# Exploring a minibinder for Peptidase S24

The target is Peptidase S24 from Actinomycetes, possibly a single domain of the full protein. Its site combines exposed strand edges, nonpolar side chains and arginine-rich loops.

Target sequence: MRVLSSDICGESTVRRSRSQRLDWDTTRVTVRARSNRRLATRVPRLGIAHVRGESMRPLLAPGDRLLIDHHGRPGPGRLVVARFADGTLAVKRAVERRSTRAGDPGWWLLSDNPAEGVDSRHRGPVAEQDVLAVVRARLWPRPSRLR

Starting design, a 75-residue minibinder: MIRPEIRREGERYVVSFEDDLISVRFRIPASYAPLIRRRIRELIAAGRADDLFGLGSELPPSAVSGFRPHLRVEA

Co-folded model of the target and the binder:
């Protein structure tokens, strides 16, 4: 038997829809967080990234909403979303291919704003399997195509 | 921790899955709600809760609207 929560998730939407009493709340069932690599293989091609932090200024700013392509291939000069070892997701610029210490294919990923943030200068190359998406465009606040 | 939710909005249901980095939400016709509820239960029981984020891909694309992951990314 399953119980679902009536809470609306994630987005800061003020719109409220009244849920039917058939809502099931599964909060009594502990579900552990999973590797974001699985996310890249199980979600639709396109997604939205919500930017925080300053490391990709001047091109990207906190609050930017980006169209991302989970099936896109990284390439030199492309903006990517990657999972770092601490589990965080970050947007960085792919510069060149570099093998990881384990010998796996990877990418040297850099911040556009070198005074801010943590990138491959601090953490080394990121395995290609941990590059989850390529950024295609900013959708908001100022729409523009991004490589 | 992924938190599943199904909420009725008129003739459709909104299905959502969220943890601290990722939010996935999509809408389905009410006729699909029993299938989705069963599938959520099966994945959780099988220890495959991480597959919930992609559940909308198991449905015909014509039955699913708004299916987009939202990721919080550090810059």
């Amino acid at each position: 038997m399953r119980v679902l929560s009536s809470d609306i998730c994630g987005e800061s939407t003020v719109r409220r829809s009244r849920s039917q009493r058939l809502d099931w709340d599964t909060t009594r069932v502990t579900v552990r967080a999973r590797s974001n690599r699985r996310l890249a293989t199980r979600v639709p091609r396109l997604g939205i990234a919500h930017v925080r932090g300053e490391s990709m200024r001047p091109l990207l700013a906190p609050g930017d909403r980006l169209l991302i392509d989970h099936h896109g291939r990284p390439g030199p000069g492309r903006l990517v979303v990657a999972r770092f070892a601490d589990g965080t997701l970050a947007v960085k610029r792919a510069v060149e291919r570099r093998s990881t210490r384990a010998g796996d294919p990877g990418w040297w990923l850099l911040s556009d704003n070198p005074a801010e943030g943590v990138d491959s200068r601090h953490r080394g190359p990121v395995a290609e399997q941990d590059v989850l998406a390529v950024v295609r465009a900013r959708l908001w606040p100022r729409p523009s195509r991004l490589r | 921790m992924i938190r599943p939710e199904i909420r009725r909005e008129g003739e459709r249901y909104v299905v959502s899955f969220e943890d601290d980095l990722i939010s996935v939400r999509f809408r389905i016709p009410a006729s699909y709600a029993p299938l989705i509820r069963r599938r959520i239960r099966e994945l959780i029981a099988a220890g495959r809760a991480d597959d919930l984020f992609g559940l909308g891909s198991e449905l015909p694309p014509s039955a699913v609207s708004g299916f987009r992951p939202h990721l919080r990314v550090e810059a």

At the outset, the binder's last strand pairs with the target's backbone along Ile48 to Arg52 and at Leu89 and Val91, while its first strand rests near target Val31. All structures and binding outcomes here are computed, and none has been measured. Each round is compared with the working design, the best one so far.

## Round 1: L21I

Binder Leu21, in a loop, lies against target Leu89. What does its isomer isoleucine do there?

Prediction: Binding weakens greatly, and the complex cannot be modelled reliably. Branching nearer the backbone may suit this loop poorly, but there are no contacts to confirm it.

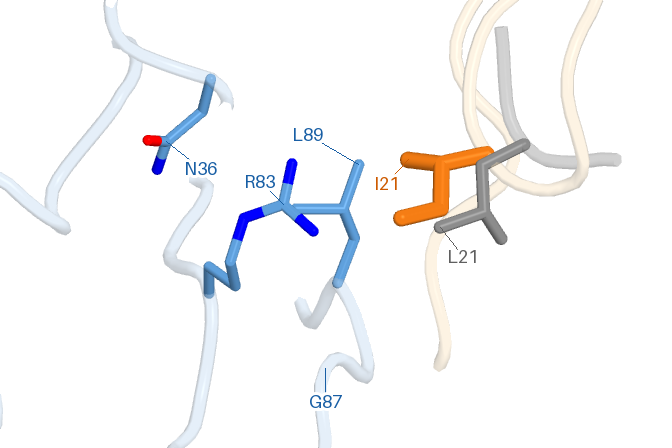
L21I near target Arg83, Gly87 and Leu89, with the old side chain gray, the new one orange and target residues blue. The close-ups each come from a single predicted structure, whose polar contacts are dashed; the discussion ignores those that don't recur across predictions.

## Round 2: L21R, P69F and L71T

Binder Leu21 touches target Leu89. In the last strand, Pro69 meets target Val43, Pro44 and Gly47, and Leu71 meets Leu39, His70 and Leu89. How does replacing all three turn out?

Prediction: The trio strengthens binding and becomes the working design. In a shifted pose, Arg21 keeps the Leu89 contact and hydrogen-bonds to the backbone of target Gly87. Phe69 additionally reaches target Leu39 and His70, while Thr71 keeps the strand pairing and touches Ala49. The ring may take over space the leucine vacates, though no single mutation can be credited.

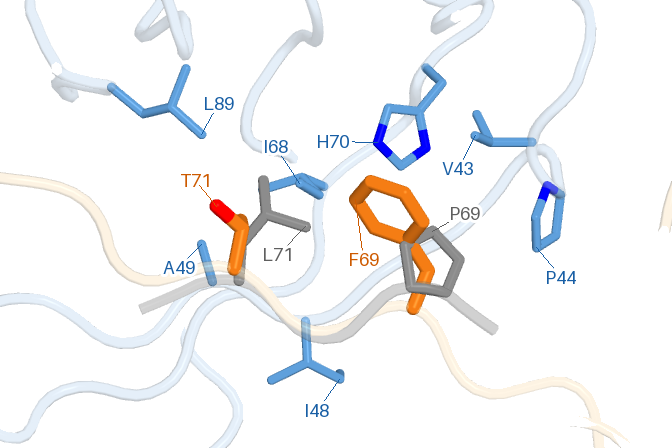
L71T and P69F among target Val43, Pro44, Ile48, Ala49 and His70.

## Round 3: S57M and R72E

Binder Ser57, in the second helix, hydrogen-bonds to the backbone of target Arg42. Binder Arg72 lies against the similarly charged target Arg52. What follows from methionine and glutamate at these positions?

Prediction: A large loss of binding is expected, with no dependable pose. Glutamate should complement Arg52, but methionine lacks serine's hydroxyl and needs more room. Either mutation could be responsible.

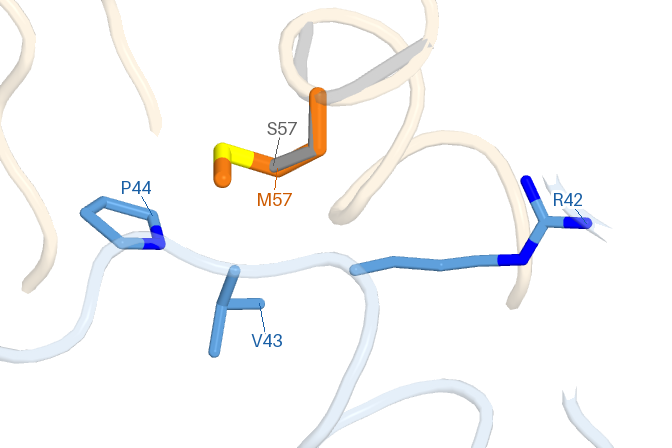
S57M beside target Arg42, Val43 and Pro44.

## Round 4: R7Y

Binder Arg7, in the first strand, has no consistent contact with the target. Does tyrosine make a difference?

Prediction: Binding stays about level, and Arg7 is retained. The pose moves, but tyrosine finds no lasting partner either, which probably explains the indifference.

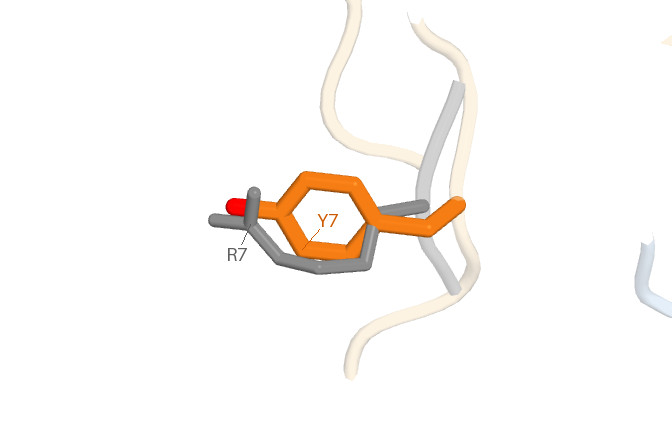
R7Y, with no target residue near enough to draw.

## Round 5: T71F

Binder Thr71 pairs with the backbone of target Ile48 and His50 and touches Ala49. How does phenylalanine fare?

Prediction: It weakens binding sharply. The backbone bonds survive, and the ring adds contacts with target Ile68, His70, Val81 and Leu89, but the pose shifts. A spot that accommodates leucine or threonine may be too crowded for a rigid ring, especially with binder Phe69 nearby.

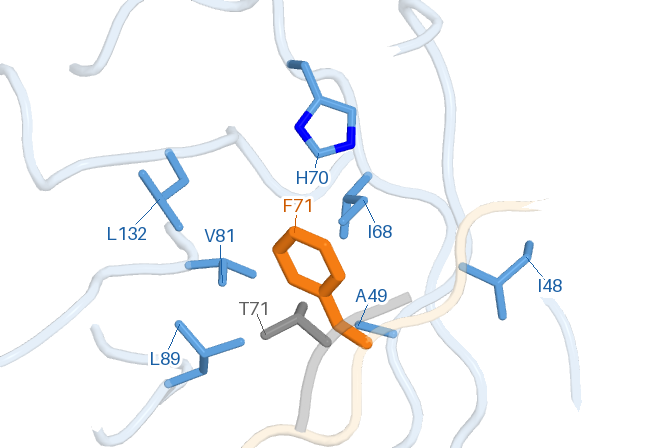
T71F among target Ala49, Ile68, His70, Val81 and Leu89.

## Round 6: R21Q and V73I

Binder Arg21 contacts target Gly87 and Leu89. Binder Val73, in the last strand, nestles among target Ala49, Val51, Val81 and Leu89 to Val91. What do glutamine and isoleucine bring?

Prediction: Together they weaken binding. Gln21 hydrogen-bonds to the backbone of Gly87 and Leu89, and Ile73 keeps all of valine's partners in a shifted pose. The extra methyl group might strain a snug pocket, but the contacts do not explain the loss.

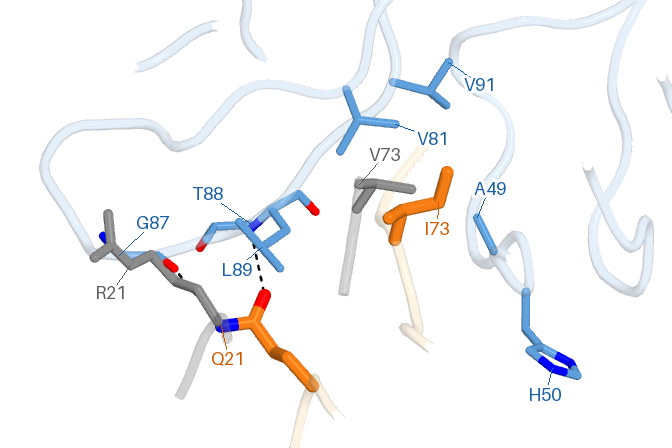
V73I and R21Q near target Ala49, Val81, Gly87, Leu89 and Val91.

## Round 7: V73R

Binder Val73 occupies that same nonpolar pocket while pairing with the backbone of target His50 and Arg52. What happens with arginine?

Prediction: Binding falls steeply, and no credible complex emerges. A long, charged side chain is probably hard to bury where compact valine fits.

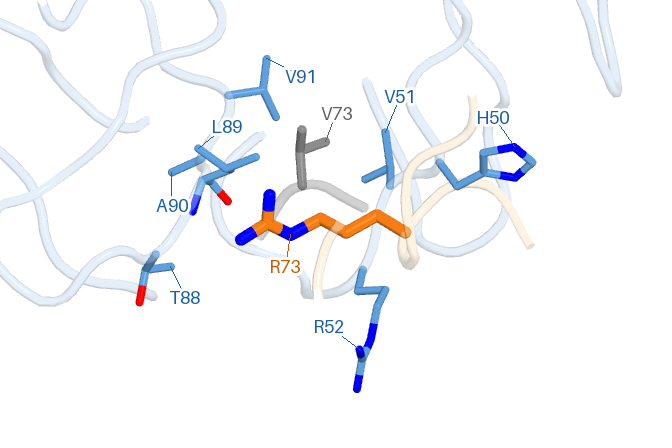
V73R near target Val51, Leu89, Ala90 and Val91.

## Round 8: D51W, T71F and A75W

Binder Asp51, in the second helix, has no regular partner, and Thr71 touches target Ala49. The terminal Ala75 hydrogen-bonds to target Arg52, Glu54 and Ser55 and rests on Met56. What is the effect of three aromatic replacements?

Prediction: The combination greatly weakens binding and leaves the pose uncertain. T71F is already costly alone, so the tryptophans cannot be judged separately.

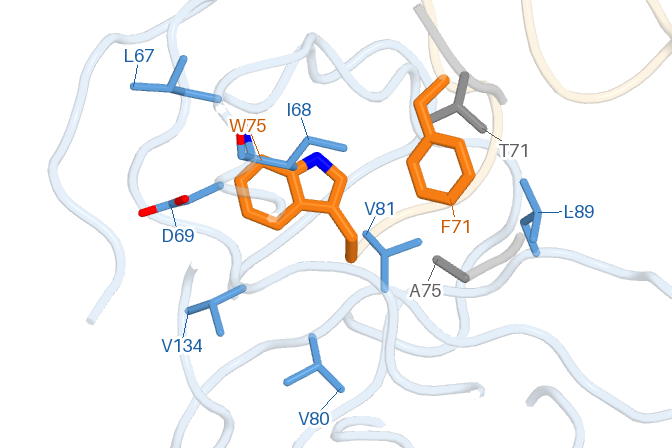
A75W and T71F, with target Leu67, Ile68, Val81 and Leu89.

## Round 9: R21E

Binder Arg21 bonds to the backbone of target Gly87 and leans on Leu89. How does reversing its charge play out?

Prediction: Weaker binding results. Glu21 forms a salt bridge with target Arg83 but gives up both earlier contacts, and binder Ile22 also leaves Leu89 as the pose changes. The charge pair apparently does not repay these losses.

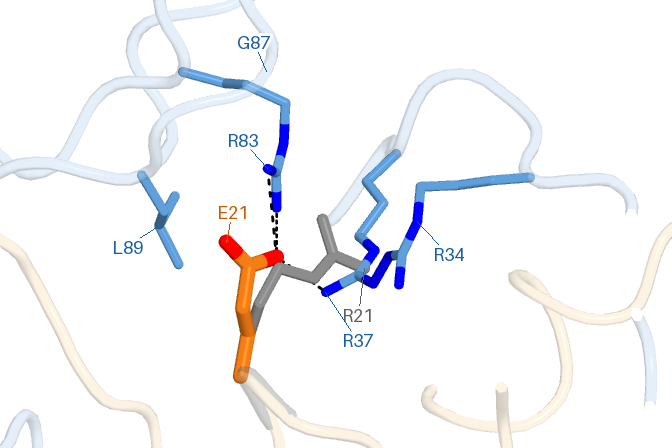
R21E near target Arg37, Arg83, Gly87 and Leu89.

## Round 10: G54L

Binder Gly54, in the second helix, only grazes target Arg42 and Val43. What comes of leucine here?

Prediction: The mutation weakens binding. Leucine merely brushes target Leu39 and Val43, and binder Thr71 loses touch with target Ala49. The added bulk may displace the binder without gaining useful packing.

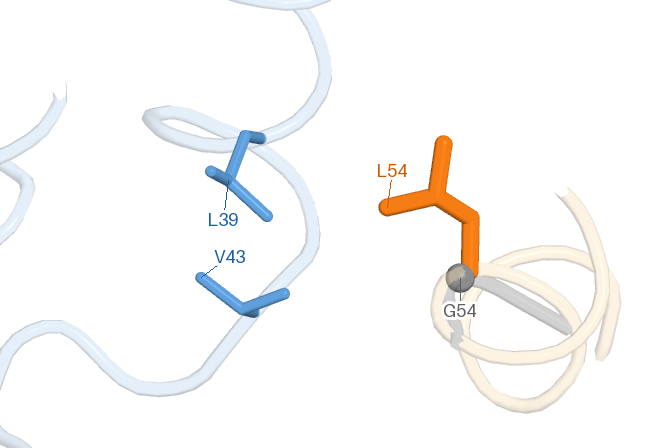
G54L beside target Leu39 and Val43.

## Round 11: P4I

Binder Pro4, in the first strand, makes no lasting target contact in the working design. How does isoleucine compare?

Prediction: It strengthens binding greatly and is carried forward. Ile4 lies against target Val31 and pairs with its backbone, and in the adjusted pose binder Ile2 pairs with target Ala33. Proline lacks a backbone NH, so replacing it with a strand-favoring residue likely lets this edge join the target's strand.

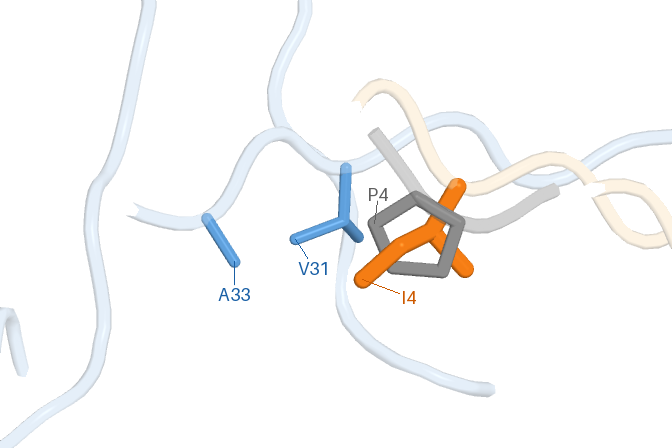
P4I beside target Val31 and Ala33.

## Round 12: R7Y

Binder Arg7 now touches target Arg28. Does tyrosine behave differently in this setting?

Prediction: Binding is again essentially unchanged, so arginine stays. Tyr7 also rests on Arg28, suggesting that either side chain can supply this contact.

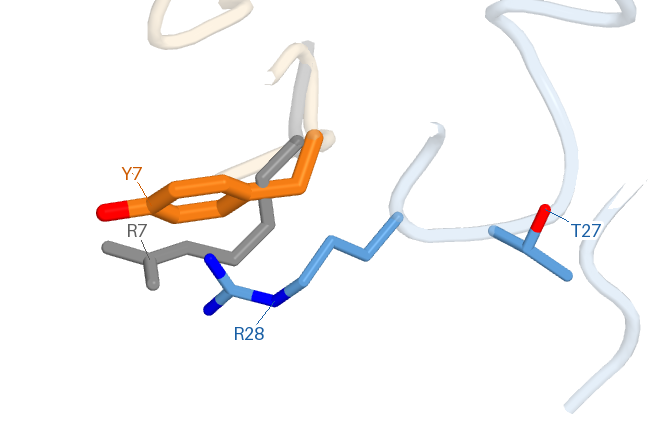
R7Y beside target Thr27 and Arg28.

## Round 13: I4V

Binder Ile4 meets target Val31 through both backbone and side chain. What does the shorter valine do?

Prediction: Little changes in binding, and the working design keeps Ile4. Valine preserves both interactions, so strand pairing seems to matter more than the extra methyl group.

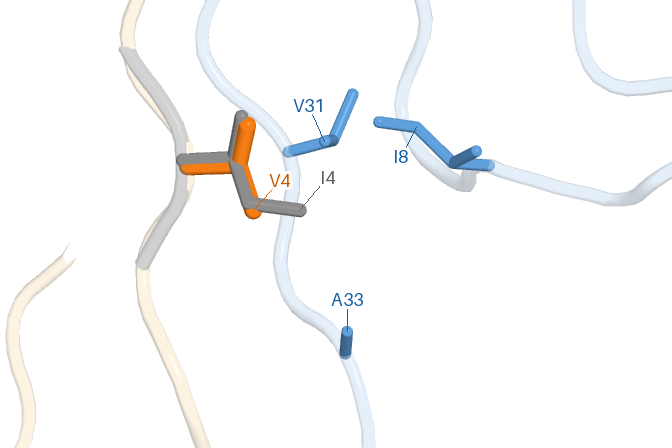
I4V near target Ile8, Val31 and Ala33.

## Round 14: I4L and A75W

Binder Ile4 pairs with target Val31, while Ala75 bonds to target Arg52 and Ser55 and touches Met56. How do leucine and tryptophan perform together?

Prediction: Binding weakens severely, with no trustworthy pose. Tryptophan may overfill the terminal position, and leucine favors strands less than isoleucine does, but their effects are not separated.

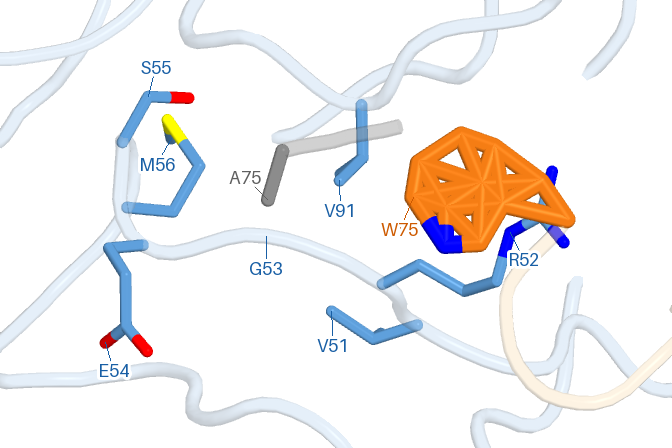
A75W near target Arg52, Ser55, Met56 and Val91.

## Round 15: E5Q and F67Y

Binder Glu5, in the first strand, forms a salt bridge with target Arg28. Binder Phe67, in a loop, rests on target Pro44. Where do glutamine and tyrosine lead?

Prediction: The pair strengthens binding and joins the working design. Gln5 trades the salt bridge for contact with target Thr30, while Tyr67 stays on Pro44. The bridge appears dispensable, but these contacts do not reveal which mutation helps or why.

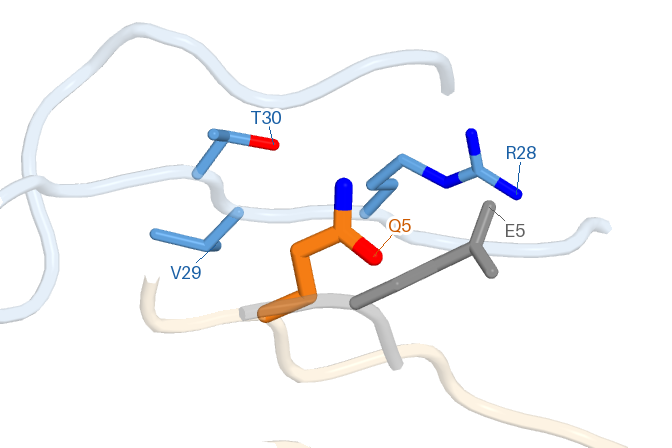
E5Q near target Arg28, Val29 and Thr30.

## Round 16: I4F, D50L and F53H

Binder Ile4 pairs with target Val31. In the second helix, Asp50 hydrogen-bonds along the target loop from Ser35 to Arg38, and Phe53 skims target Ala40 and Arg42. What do these three mutations produce?

Prediction: Binding is much weaker. The pose shifts, Phe4 pairs with target Val29 instead, and binder Ile2 loses its bond to target Ala33. Leu50 only brushes target Arg38, while His53 meets Leu39. Altered strand pairing and the loss of aspartate's hydrogen bonds are both plausible causes.

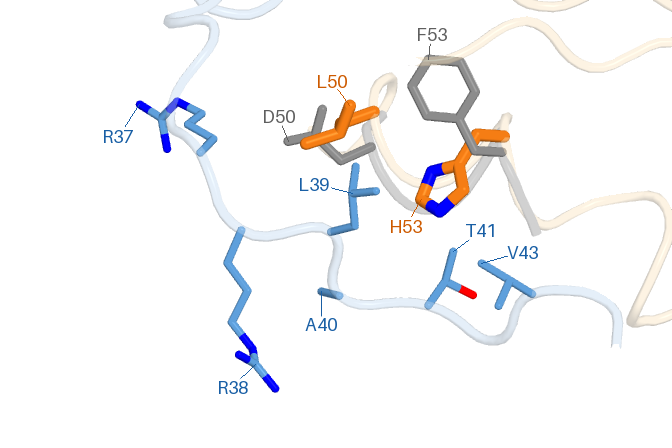
D50L and F53H along the target stretch from Arg37 to Val43.

## The resulting design

The best design overall comes from round 15 and carries P4I, E5Q, L21R, F67Y, P69F and L71T. It is predicted to bind much more strongly than the start, with a confidently modelled interface.

Final sequence: MIRIQIRREGERYVVSFEDDRISVRFRIPASYAPLIRRRIRELIAAGRADDLFGLGSELPPSAVSGYRFHTRVEA

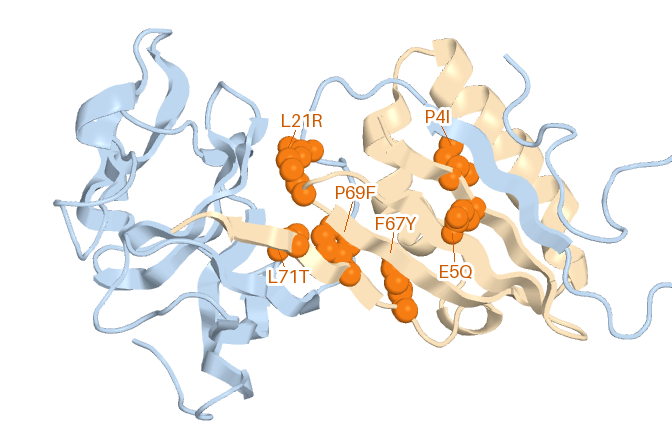
The final complex, with the target pale blue, the binder pale orange and side chains that differ from the start as orange spheres.

## What does this target want from a binder?

The predictions favor backbone pairing on two fronts. The binder's first strand follows target Thr27 to Ala33, with isoleucine or valine preferred over proline at position 4. Its last strand follows target Ile48 to Arg52 and also pairs with Leu89 and Val91.

Along that last strand, the favored models place an aromatic ring at binder position 69 against target Val43 and Pro44, a modest side chain such as threonine at 71, valine in the nonpolar pocket at 73, and alanine at the terminus. Binder Arg21 reaches target Gly87 and Leu89, while Asp50 and Ser57 hydrogen-bond to the target's arginine-rich loop, though neither of those two is varied alone. Position 7 accepts arginine or tyrosine.

The predictions disfavor phenylalanine at binder position 71, arginine at 73, leucine at 54, and isoleucine or glutamate at 21. Tryptophan at 75 is suspect, but appears only in combinations. Extra contacts or a new salt bridge do not by themselves improve predicted binding, and the models favor side chains that fit while leaving the strands paired.